The starting design was an antibody Fv, made of a heavy chain (HC) and a light chain (LC), modelled against a bacterial cyclophilin-like domain-containing protein.

Target: MDIRVTLDGRAVEADVNDSPAARDLATLLPLTLELRDFDGTERIGYPPRELTTEGAPAPVAARVGDIAYYVPWGNLALFHRDGPSASADLLVLGHIDAAPDRLAGAGRITIEAAS

Starting design: VH: EVQLQESGPSLVKPSQTLSLTCSVTGDSVSSEAWSWIRKFPGNKLEYMGYILSDGSAGYHPSLKSRISITRDTSKNQYYLQLNSVTTEDTATYYCARVKGDYWGQGTSVTVSS VL: DIVLTQSPATLSVTPGDSVSLSCRASQSIESVLHWYQQKSHESPRLLIKYASTLMSGIPSRFSGSGSGTDFTLSINSVETEDFGMYFCQQNYDRPVTFGGGTKLEIK

Residues are numbered sequentially along each chain. Both antibody chains closed around the target's P72–W73 loop. The LC also lay against target R36, Y46 and the P48–E50 stretch, while CDR-H2 reached target S87 and D89.

All structures here were predicted, and the effect of each mutation was computed rather than measured. Each mutant was built on, and compared with, the best design so far, called the incumbent.

## Mutant 1: LC Y50F

LC Y50, in CDR-L2, rested on target P48, R49 and E50. Removing its hydroxyl gave a large predicted gain, and the mutation was carried forward. The phenylalanine packed on target Y46, P48 and R49, suggesting that this patch suits a nonpolar ring better than one with a polar tip.

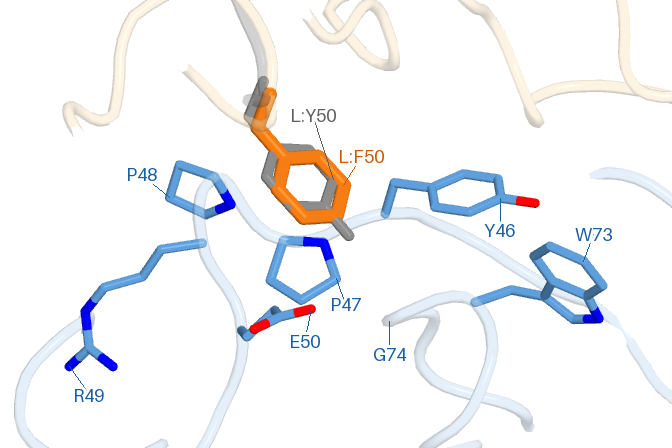
LC Y50F beside target Y46–E50, W73 and G74, with the old side chain gray, the new one orange and target residues blue. The close-ups each come from a single predicted structure, whose polar contacts are dashed; the text counts only contacts that most of the models share.

## Mutant 2: LC R94P

In the incumbent, LC R94 of CDR-L3 packed on target W73. Predicted binding was unchanged, and the proline was not kept. It made no consistent target contact, so the arginine's packing probably contributed little.

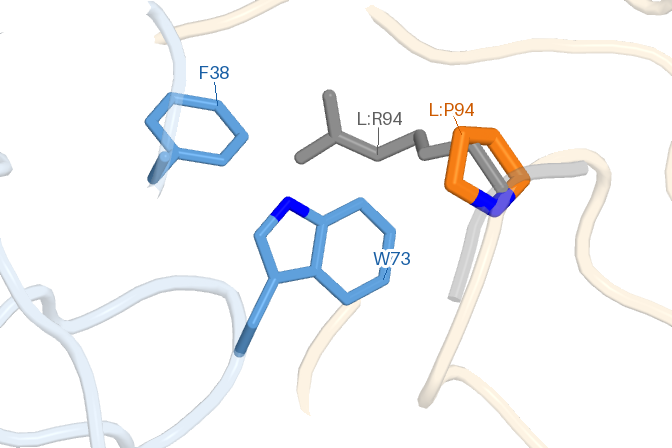
LC R94P with target F38 and W73.

## Mutant 3: LC Y92D

LC Y92, also in CDR-L3, lay against target R36 and hydrogen-bonded to it through its own backbone. The mutant underperformed badly in silico. No reliable pose emerged, so its contacts could not be read. Aspartate might seem a natural partner for arginine, but the broad tyrosine ring probably offered more than a short acid could.

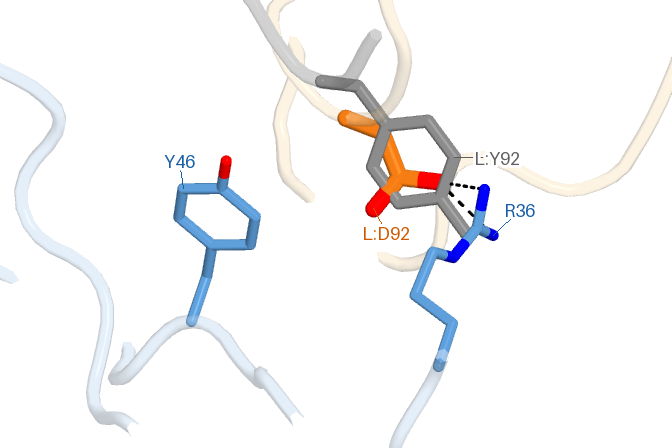
LC Y92D with target R36 and Y46.

## Mutant 4: HC V98L

HC V98, in CDR-H3, packed on target P72 and W73. Leucine was predicted to impair binding. It touched the same residues, but HC S53 lost a hydrogen bond to the backbone of target D89. The longer side chain may have nudged the HC out of place.

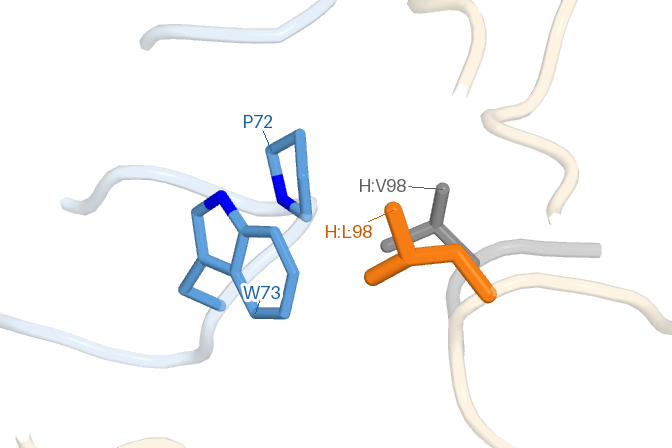
HC V98L with target P72 and W73.

## Mutant 5: HC L52M+LC F50W

HC L52, in CDR-H2, touched target P72, and LC F50 covered target Y46, P48 and R49. The double mutant was expected to be a weaker binder. The methionine spread across target Y70, P72, W73 and D89, while the tryptophan shifted to target E50 and G74, and LC K49 stopped packing on target E50. Leaving the phenylalanine's patch may have been costly, but the mutations' effects could not be separated.

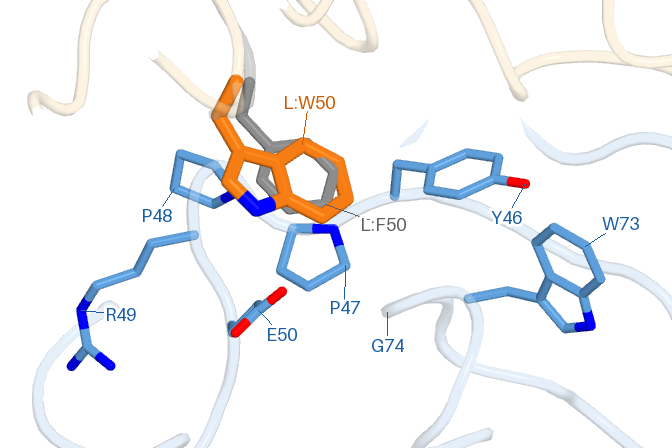
LC F50W with target Y46–E50, W73 and G74.

## Mutant 6: HC S53T+LC N91T

HC S53, in CDR-H2, hydrogen-bonded to target D89. LC N91, in CDR-L3, packed on target W73 and made a backbone hydrogen bond to target Y46. Together the mutations outperformed the incumbent in silico, and both were kept.

HC T53 hydrogen-bonded to target S87 and D89 and packed on A88 and D89, while HC D54 no longer sat close to the like-charged target D89. LC T91 stayed on target W73 but lost the bond to Y46. Threonine's ability to pack while retaining a hydroxyl may have helped, though neither mutation was tested alone.

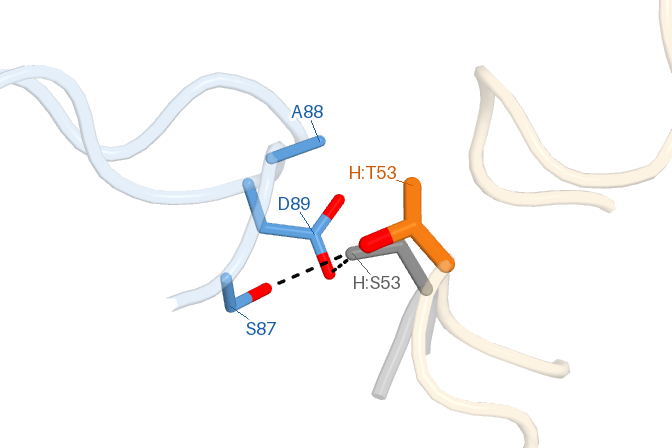
HC S53T with target S87, A88 and D89.

## Mutant 7: HC L52R

HC L52 made a nonpolar contact with target P72. Arginine brought a large predicted loss. It hydrogen-bonded to target Y70 but gave up the proline, and HC D54 again approached target D89. The new polar contact apparently could not make up for the lost packing and the likely repulsion between acids.

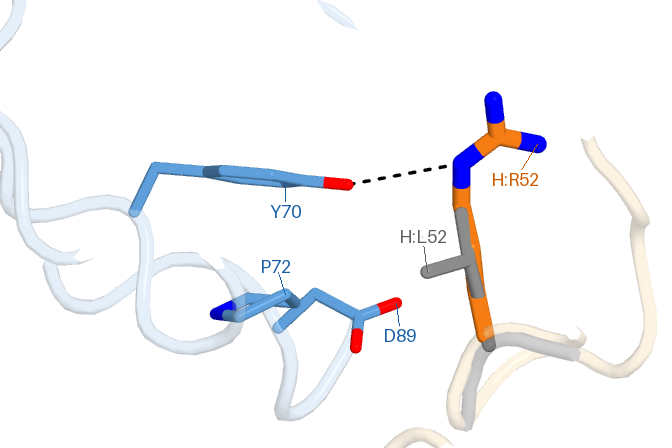
HC L52R with target Y70, P72 and D89.

## Mutant 8: LC F50Y+T91S

LC F50 packed on target Y46, P48 and R49, and LC T91 on target W73. Predicted binding was sharply reduced. The restored tyrosine returned to target P48, R49 and E50, the serine still touched target W73, and HC D54 drew near target D89. Mutant 1 suggests that the tyrosine explained part of the drop, but the serine's share was unknown.

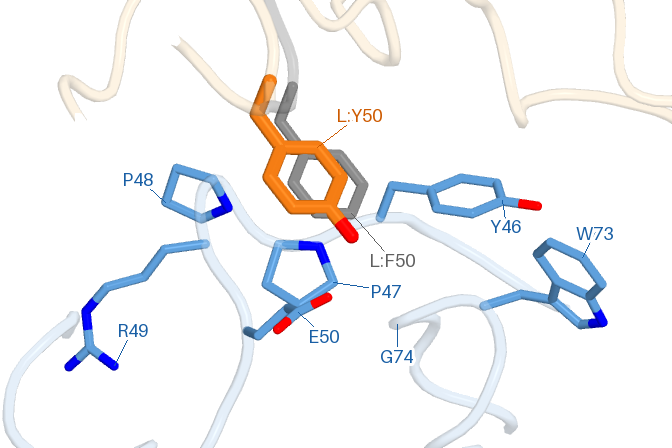
LC F50Y with target Y46–E50, W73 and G74.

## Mutant 9: HC K99N

HC K99, in CDR-H3, only grazed target E50, T53 and V71. The mutant underperformed in silico. The asparagine brushed target E50 alone, and HC D54 moved close to target D89. Such light contacts explain little, although the lysine's positive charge may have been useful near the glutamate.

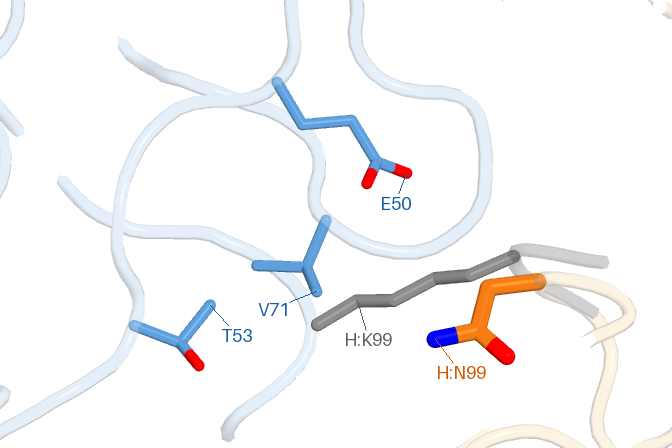
HC K99N with target E50, T53 and V71.

## Mutant 10: LC V96Q

LC V96, in CDR-L3, packed on target W73. Glutamine left predicted binding about the same, and the incumbent stood. It preserved that packing, while LC R94 gained contact with target F38 and a salt bridge to target D39. This edge of the tryptophan seemed to tolerate a polar neighbor.

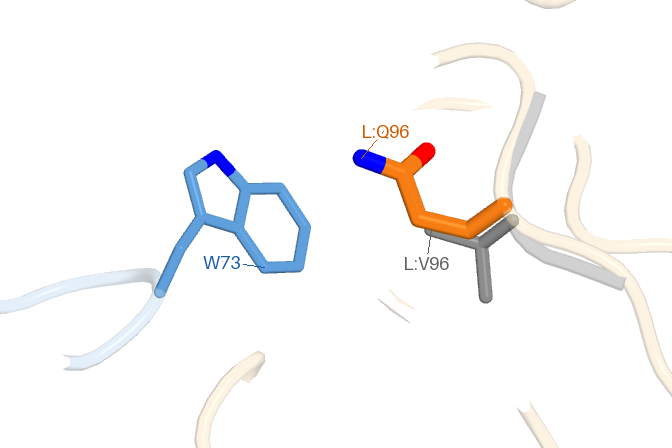
LC V96Q with target W73.

## Mutant 11: LC Y92D+R94K

In this incumbent, LC Y92 packed on target R36 and Y46, made backbone hydrogen bonds to both, and also bonded to R36 through its side chain. LC R94 had no persistent target contact. The mutant was expected to be a far weaker binder, and its pose was too uncertain to interpret. Since LC Y92D alone had done the same to an earlier incumbent, it was the likely cause.

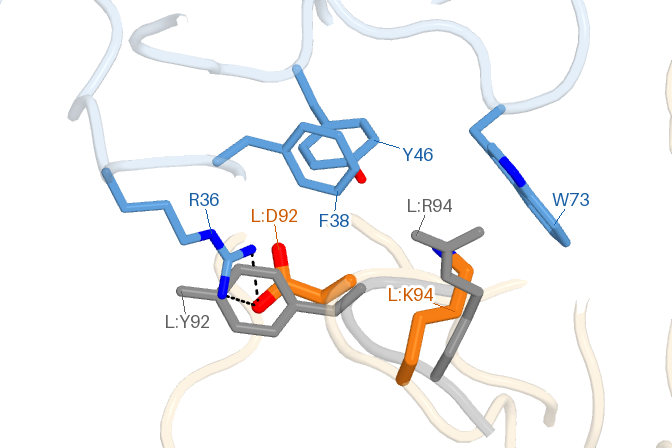
LC Y92D+R94K with target R36, F38, Y46 and W73.

## Mutant 12: LC T91M

LC T91 sat against target W73. Methionine produced a predicted loss. It kept the packing and added a backbone hydrogen bond to the tryptophan, but framework residue HC Y47 lost its own contact there. A long side chain may have disturbed the way the chains jointly enclosed target W73.

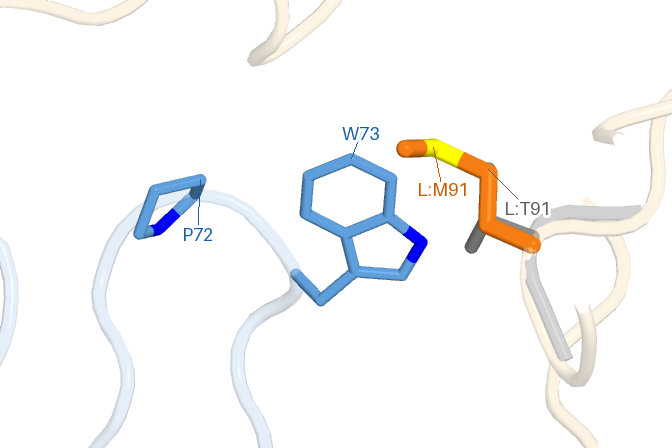
LC T91M with target P72 and W73.

## Mutant 13: LC F50M+R94M

LC F50 lay on target Y46, P48 and R49, whereas LC R94 held no regular contact. The pair was predicted to impair binding. LC M50 only skimmed target Y46, P47 and P48, and LC T53 lost its hydrogen bond to the target P48 backbone. LC M94 packed on target W73, and LC D93 gained a salt bridge to target R36. Losing the flat ring is a plausible cause, although neither mutation was isolated.

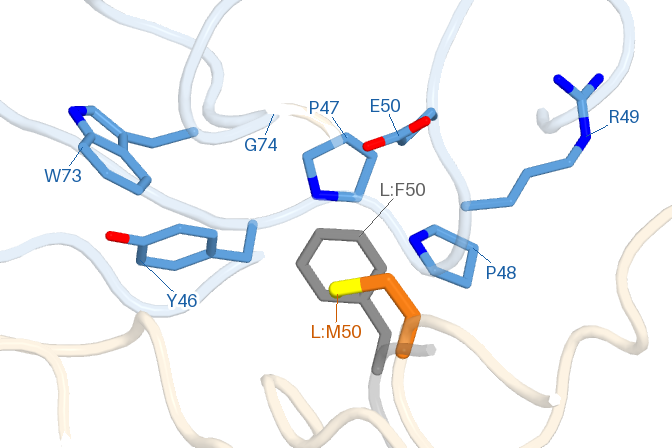
LC F50M with target Y46–E50, W73 and G74.

## Mutant 14: LC Y92H

LC Y92 packed on and hydrogen-bonded to target R36 and Y46. With histidine, predicted binding was reduced. The packing and backbone bonds survived, but the side-chain bond to target R36 did not. Elsewhere, LC F50 traded target Y46 for E50, LC T53 lost its bond to target P48, and LC D93 formed a salt bridge with target R36. A smaller ring apparently replaced tyrosine only in part, though better than aspartate had.

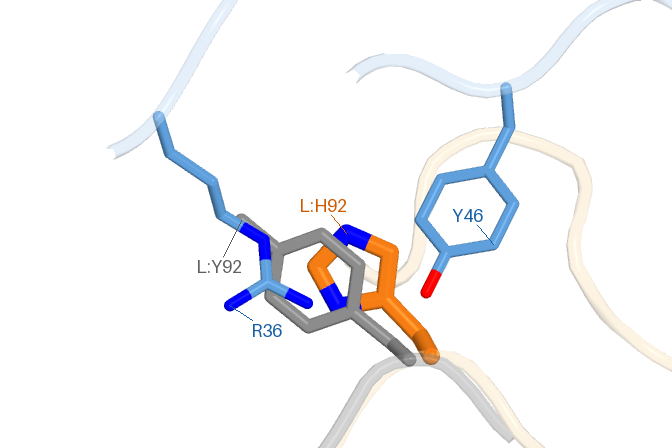
LC Y92H with target R36 and Y46.

## Mutant 15: LC T53V

LC T53, in CDR-L2, hydrogen-bonded to the backbone of target P48. Valine, similar in shape but lacking the hydroxyl, was predicted to improve binding and was kept. It made only glancing contact with target P48 and R49, and LC F50 lost its packing on target Y46 and R49. The contacts do not explain this gain.

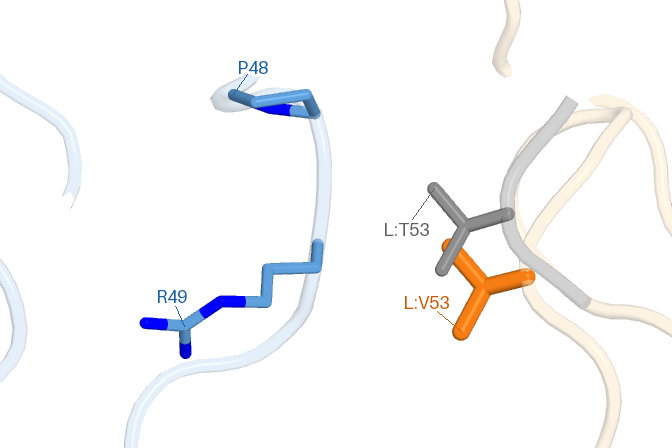
LC T53V with target P48 and R49.

## What the predictions favor

Mutant 15 was the best design overall, carrying HC S53T and LC Y50F+T53V+N91T. It far outperformed the starting design in silico, and its interface was predicted with confidence.

Final design: VH: EVQLQESGPSLVKPSQTLSLTCSVTGDSVSSEAWSWIRKFPGNKLEYMGYILTDGSAGYHPSLKSRISITRDTSKNQYYLQLNSVTTEDTATYYCARVKGDYWGQGTSVTVSS VL: DIVLTQSPATLSVTPGDSVSLSCRASQSIESVLHWYQQKSHESPRLLIKFASVLMSGIPSRFSGSGSGTDFTLSINSVETEDFGMYFCQQTYDRPVTFGGGTKLEIK

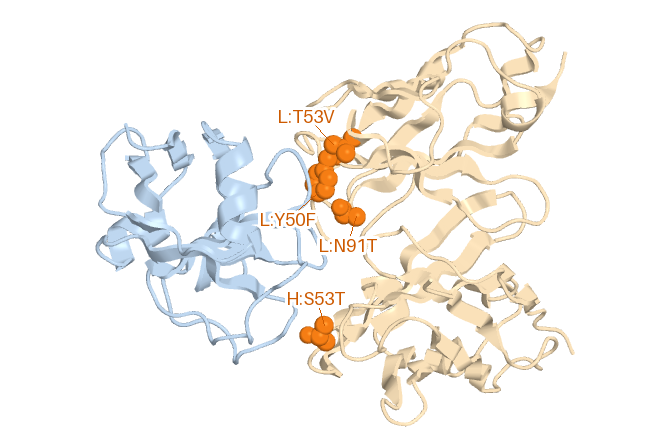
The final complex, with the target pale blue, the binder pale orange and the side chains changed from the start as orange spheres.

The predictions favor a close, largely nonpolar fit around target P72 and W73. HC A33, L52 and V98 covered the proline, while HC Y47, Y50 and V98 and LC T91, R94 and V96 surrounded the tryptophan. Compact side chains were preferred at HC 98 and LC 91, and leucine over arginine at HC 52. LC 94 and 96 each tolerated the single substitution tried.

Around that core, the models favor tyrosine at LC 92 against target R36 and Y46, and phenylalanine at LC 50 against target P48, with valine nearby at LC 53. They also favor lysine at HC 99 and, as a pair, threonines at LC 91 and HC 53, the latter hydrogen-bonding to target D89. Salt bridges from LC K49 to target E50 and LC D93 to target R36 flanked the final interface, but neither binder residue was mutated.

The changes to avoid, by these predictions, are aspartate or histidine at LC 92, a hydroxyl on the LC 50 ring, arginine at HC 52, and longer side chains at HC 98 or LC 91. An added hydrogen bond or salt bridge was not, by itself, a reliable sign of better predicted binding.